Client: What is the target, and where does the binder sit?

Consultant: It is an ArsR family transcriptional regulator from the Rhizobium/Agrobacterium group, and the nanobody is modelled against a patch of its helices. All structures and binding outcomes here are predictions, with no measurements behind them.

Client: The target sequence is: MKRASTLLTAMSNPRRLQVLSLIARQEIAVGVLAEQIGLSQSALSQHLAKLRRAGSVKTRRDSQHTYYSCRSAAVLTVLSALEAIAWTEQAAAPSRAKAKVAG

The starting nanobody, numbered sequentially along the chain, is: EVKLVESGGGLVQPGGSLRLSCAASGRSVSDMDMGWYRQTPGKQRDLVAGIFGLVLIEYGDSVKGRFTISRDNTKNTVYLQMNSLKPEDTAVYYCAAQGLLLRRPNAKMYWGQGTQVTVSS

Here is the predicted structure of the unmutated complex.
Amino acid sequence: MKRASTLLTAMSNPRRLQVLSLIARQEIAVGVLAEQIGLSQSALSQHLAKLRRAGSVKTRRDSQHTYYSCRSAAVLTVLSALEAIAWTEQAAAPSRAKAKVAG
Amino acid sequence: EVKLVESGGGLVQPGGSLRLSCAASGRSVSDMDMGWYRQTPGKQRDLVAGIFGLVLIEYGDSVKGRFTISRDNTKNTVYLQMNSLKPEDTAVYYCAAQGLLLRRPNAKMYWGQGTQVTVSS
Repeated sequence: MKRASTLLTAMSNPRRLQVLSLIARQEIAVGVLAEQIGLSQSALSQHLAKLRRAGSVKTRRDSQHTYYSCRSAAVLTVLSALEAIAWTEQAAAPSRAKAKVAG
Repeated sequence: EVKLVESGGGLVQPGGSLRLSCAASGRSVSDMDMGWYRQTPGKQRDLVAGIFGLVLIEYGDSVKGRFTISRDNTKNTVYLQMNSLKPEDTAVYYCAAQGLLLRRPNAKMYWGQGTQVTVSS
């Protein structure tokens, strides 16, 4: 219960959701990630720290760069559910087709 | 730019099976939400099956247990295996794709031209 709440709290930000979606199943260097999101490296570093404290991301360093990735099954599951919600909202612009959870 | 080409539709008897294919180009199917919709005349398109955010699969209630969506990344293709077909499954089936909205909130949805499935005696 506490671990799930900690994870959801870390994910409850549009920028942190974007970060996690970008680094899901791929490694991205911090500089590239900042450019893709449109944040300064300082602002991105603050978000990454919150994700690290929640245990949601992994880091790897080579000589000049730090890379971030996410291999958490829990994070992937939550991101996928949010994608389904977002898909449904886009598809509902004139008439709503509800996303249905597979039973 | 993403292009989607459906194939595999046709005429089949009740209780039969068909496998639909949606070949994608321009972007990897592993980087998109993908789905199948169907439409009968005079009605809106209904979601039949979708693969969302890499791991979540959803089915429409009327096809659950009979249809299976799958993805082959090496062929950049999404499939819909349709078993135990019923006359009410008769429709034009459309493939749909959209880049991950959590990555890019204004991603556009792409549609194929559709393939006809007719289930009739």

Rate the first step, binder Gly35 to Asn: helps, hurts, or neutral?

Consultant: It is predicted to hurt. This CDR1 glycine grazes target Trp87, and with asparagine no reliable complex emerges. There may be too little room for that side chain.

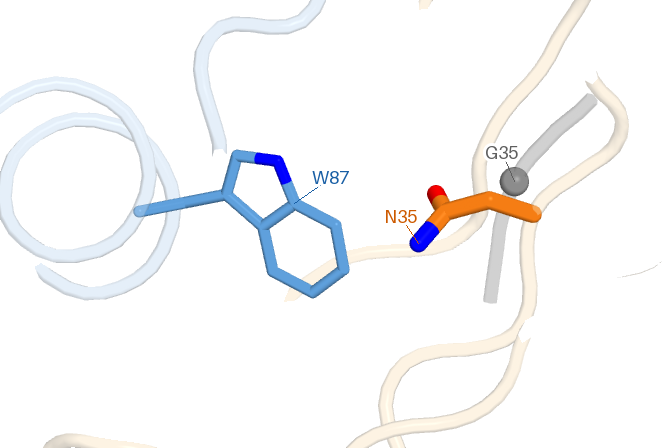
Gly35 to Asn near target Trp87, with the old side chain gray, the new one orange and target residues blue. Here and below, any dashes link polar atoms that lie close in one sampled model; the text goes by what most predictions agree on, which may be fewer bonds.

Client: If the starting design acquires Ile57 to Phe, which way does binding move?

Consultant: Probably nowhere; the prediction stays flat. Neither residue at this CDR2 position steadily touches the target, though binder Arg103 loses a hydrogen bond to target Ser21.

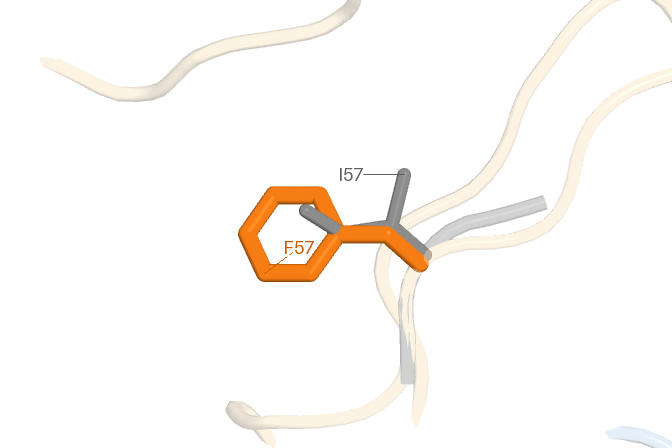
Ile57 to Phe, with no target residue close enough to draw.

Client: What do you expect from Asp33 to Arg with Ala97 to Phe?

Consultant: Weaker predicted binding, with no dependable pose. Asp33 in CDR1 rests against target Glu83 and Trp87, and Ala97 in CDR3 skims that tryptophan. Either larger residue might crowd it.

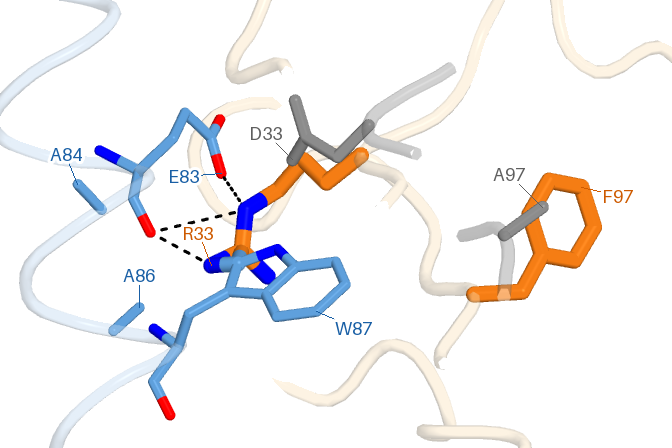
Asp33 to Arg and Ala97 to Phe, with target Glu83, Ala84, Ala86 and Trp87.

Client: Would a Val55 to Leu variant beat the current lead?

Consultant: Probably not; they are modelled as even. In CDR2, valine only brushes target Leu76 and Ser80. Leucine packs against Leu76 and Thr77 and makes a backbone hydrogen bond to Ser80, but the added contact brings no clear gain.

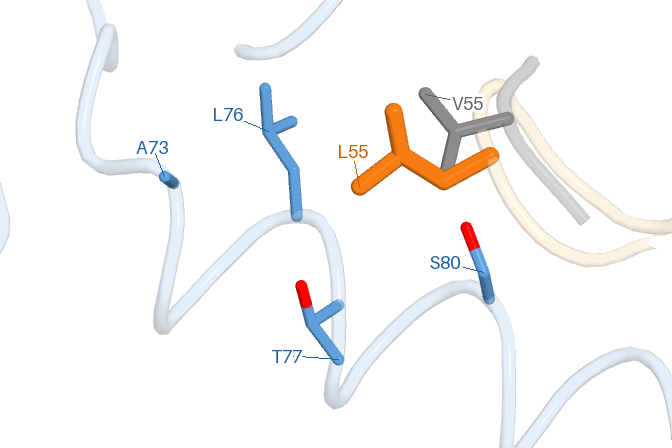
Val55 to Leu, with target Ala73, Leu76, Thr77 and Ser80.

Client: How do you rate Tyr59 to Glu?

Consultant: Neutral, by prediction. Neither side chain at this CDR2 position keeps contact with the target, which may be why the new charge is tolerated.

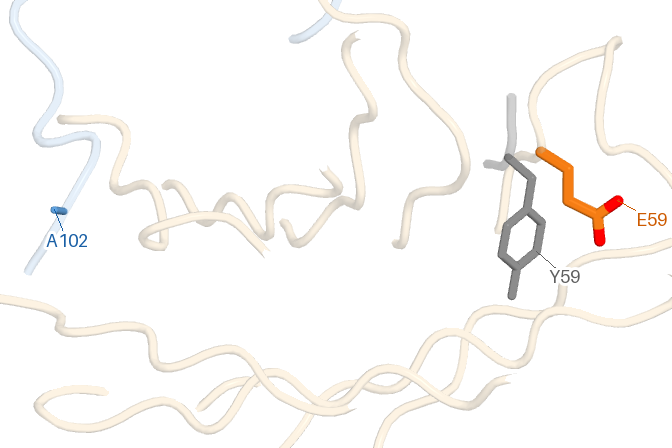
Tyr59 to Glu, with target Ala102.

Client: With Leu54 to Gln and Leu102 to Arg, where does binding go?

Consultant: Downward in the prediction, and the pose becomes uncertain. Leu54 in CDR2 lies against target Arg25, and Leu102 in CDR3 against target Leu79, Leu82 and Glu83. Polar replacements plausibly spoil that packing, though either could be responsible.

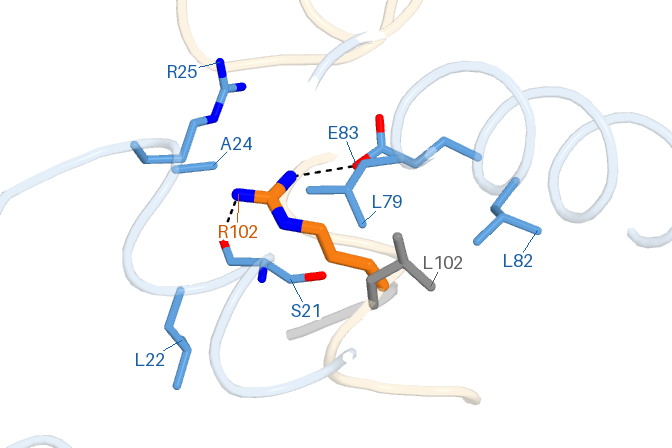
Leu102 to Arg, with target residues including Leu79, Leu82 and Glu83.

Client: What should Arg103 to Val do to binding strength, if anything?

Consultant: It is predicted to strengthen it greatly, and this variant replaces the start as the current lead. In CDR3, valine gives up arginine's hydrogen bonds to target Ser21 but keeps the backbone bond to Gln18 and the packing against Leu22. Backbone bonding to target Ser80 shifts from binder Gly53 to Leu54 and Val55, and Leu54 also reaches target Ala24. A compact nonpolar residue may let both loops settle better.

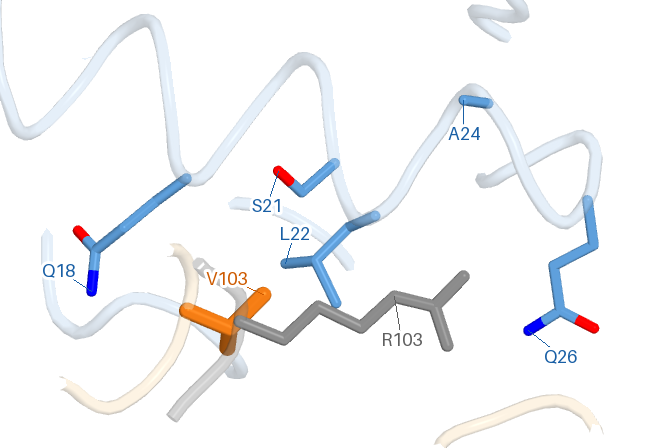
Arg103 to Val, with target residues including Gln18, Ser21 and Leu22.

Client: Would adding Asp33 to Asn and Leu101 to Pro beat that design?

Consultant: Most likely yes; predicted binding improves, and both carry forward. Asparagine removes a negative charge beside target Glu83 and hydrogen-bonds to it, still touching Trp87. Proline in CDR3 loses leucine's backbone bond to Glu83 but packs against it and target Ala86. Relief of repulsion is a plausible cause, but neither substitution is tested alone.

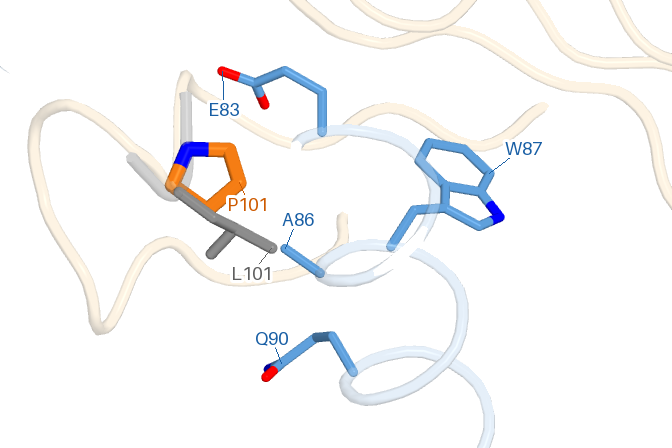
Leu101 to Pro, with target Glu83, Ala86, Trp87 and Gln90.

Client: Does Leu100 to Tyr help, hurt, or neither?

Consultant: Neither, as modelled, so leucine stays. Tyrosine keeps this CDR3 contact with target Arg25 and adds Glu83, while binder Asp31 gains a salt bridge to Arg25. Binder Pro101 loses its Glu83 contact, perhaps offsetting the gains.

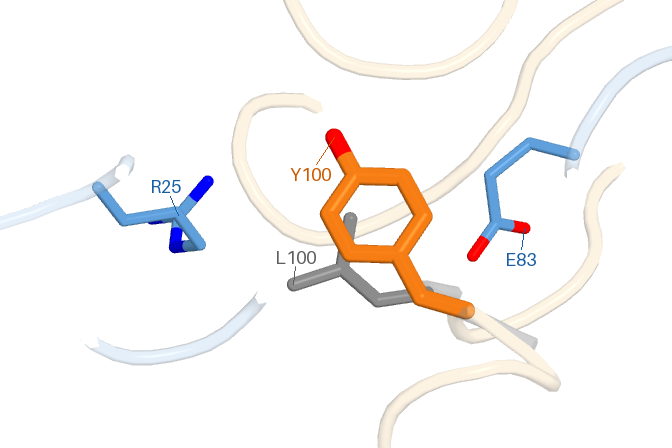
Leu100 to Tyr, with target Arg25 and Glu83.

Client: Suppose the current lead acquires Ala97 to Asp. Which way does binding move?

Consultant: Sharply downward, the prediction says, with no credible pose. Alanine sits at the edge of target Trp87, and partly burying a charge there would probably be costly.

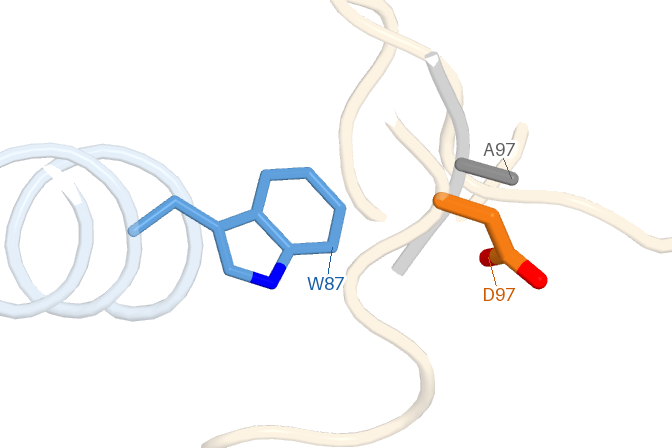
Ala97 to Asp, with target Trp87.

Client: What do you expect of Leu54 to Tyr with Leu102 to His?

Consultant: Weaker computed binding. Tyrosine keeps target Ala24 and Arg25, adds Leu76 and Leu79, and hydrogen-bonds to the Ser21 backbone. Histidine bonds to target Glu83 and touches Ala86, but loses Leu79. Elsewhere contacts come and go, with binder Phe52 losing its backbone bond to target Ser80. The contacts alone do not explain the decline.

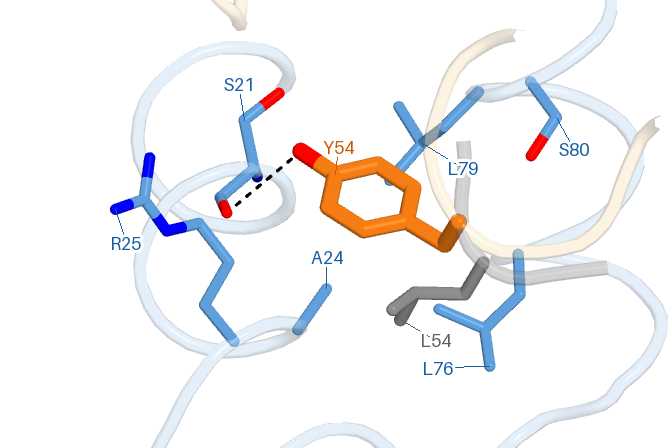
Leu54 to Tyr, with target Ser21, Ala24, Arg25, Leu76, Leu79 and Ser80.

Client: If built, would Gln98 to Tyr with Arg104 to Asp outdo the current lead?

Consultant: Yes, it is predicted to, and both CDR3 substitutions are kept. Glutamine packs against target Trp87, whereas tyrosine spans Ala86, Trp87 and Gln90. Binder position 104 has no stable contact either way. The ring's broader coverage may help, but the charge reversal could also matter.

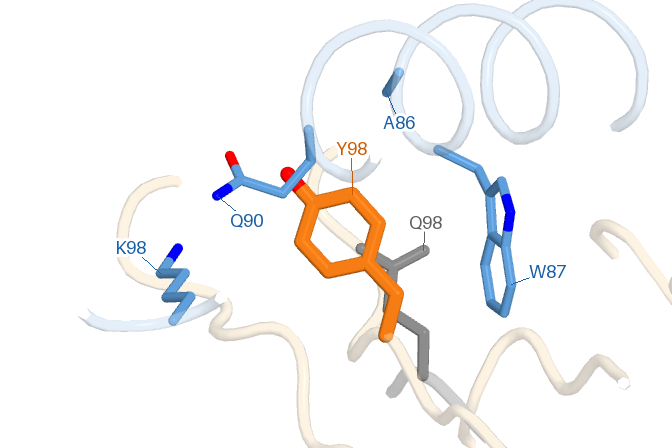
Gln98 to Tyr, with target Ala86, Trp87, Gln90 and Lys98.

Client: Rate this step: Leu54 to Glu.

Consultant: It hurts predicted binding. Glutamate still touches target Arg25 and keeps the backbone bond to Ser80, but trades Ala24 for Leu76. No salt bridge to Arg25 appears, so the charge may shed water without compensation.

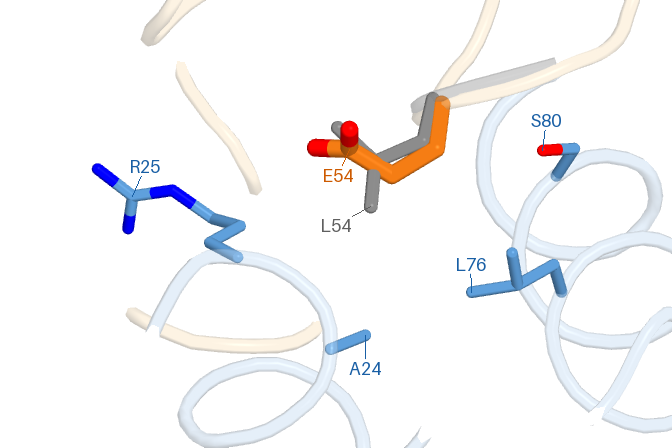
Leu54 to Glu, with target Ala24, Arg25, Leu76 and Ser80.

Client: Where would Leu56 to Asp plus Tyr98 to Trp take binding?

Consultant: Far downward in the prediction, leaving no trustworthy pose. Leu56 in CDR2 rests on target Ser80, and binder Tyr98 on the patch around target Trp87. The new charge, the larger ring or both may be at fault.

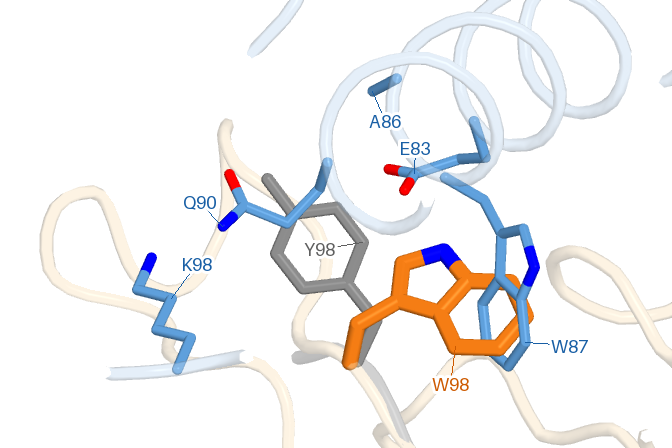
Tyr98 to Trp, laid onto the earlier design's pose, with target Glu83, Ala86, Trp87, Gln90 and Lys98.

Client: What would Ala96 to Met with Leu100 to Pro do?

Consultant: The pair is expected to weaken binding. In CDR3, methionine touches target Trp87 just as alanine does. Proline largely withdraws from target Arg25 and Glu83, and binder Pro101 loses target Ala86. Consecutive prolines may constrain the loop, though methionine could contribute too.

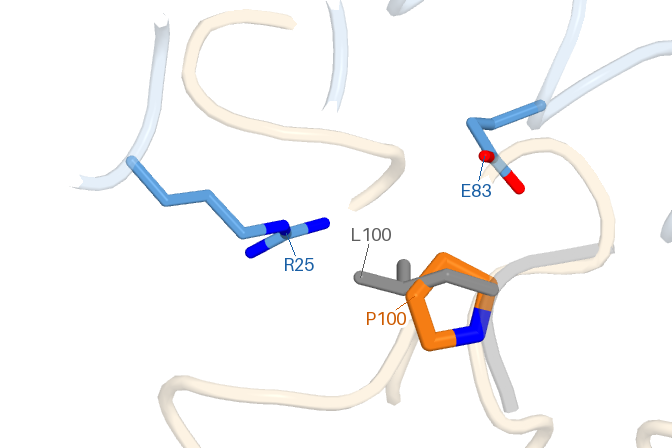
Leu100 to Pro, with target Arg25 and Glu83.

Client: Would an Asp31 to Trp variant beat the current lead?

Consultant: Probably not; the predictions are level, so aspartate stays. It only grazes target Arg25 from CDR1, while tryptophan covers target Leu22, Arg25 and Gln26 without evident benefit.

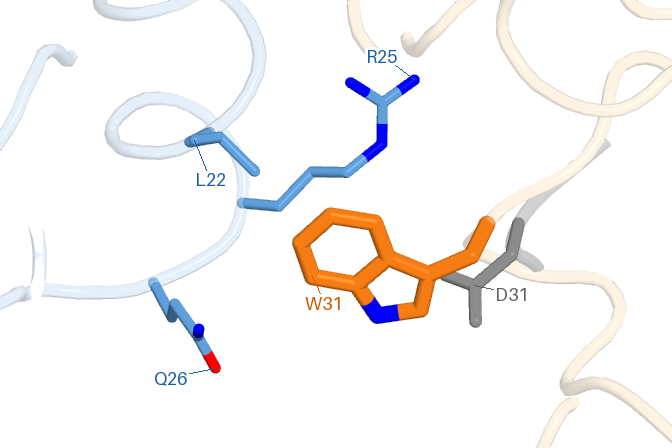
Asp31 to Trp, with target Leu22, Arg25 and Gln26.

Client: Which design ranks best overall?

Consultant: The one combining Asp33 to Asn, Gln98 to Tyr, Leu101 to Pro, Arg103 to Val and Arg104 to Asp. It is predicted to bind far better than the start, with a confidently modelled interface.

Its sequence is: EVKLVESGGGLVQPGGSLRLSCAASGRSVSDMNMGWYRQTPGKQRDLVAGIFGLVLIEYGDSVKGRFTISRDNTKNTVYLQMNSLKPEDTAVYYCAAYGLPLVDPNAKMYWGQGTQVTVSS

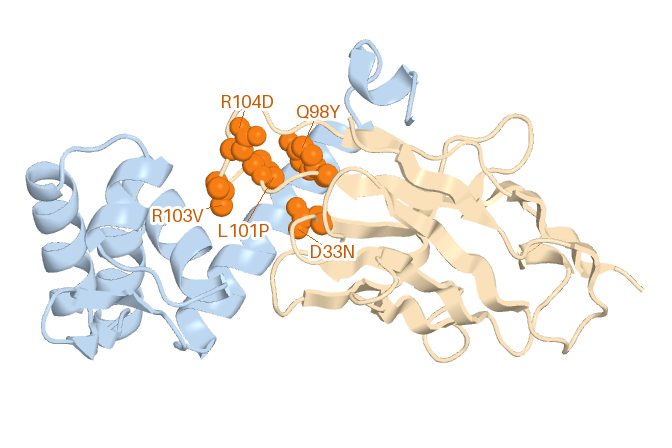
The whole final complex, with the target pale blue, the binder pale orange and side chains that differ from the start as orange spheres.

Client: What does this target want from a binder?

Consultant: The predictions favor surrounding target Trp87 with binder Phe52, Ala96, Tyr98 and Met109, plus a hydrogen bond from framework Tyr37. Beside target Glu83, they favor neutral Asn33 together with Pro101. Binder Leu54, Leu56, Leu100 and Leu102 supply nonpolar packing, while backbone hydrogen bonds hold target Gln18, Ser80 and Glu83. The clearest single gain comes from compact valine at binder position 103, against target Leu22.

They argue against enlarging binder Gly35, placing acidic residues at binder positions 54 or 97 and, less certainly, making Leu102 polar. Extra contacts from bigger side chains do not by themselves improve predicted binding.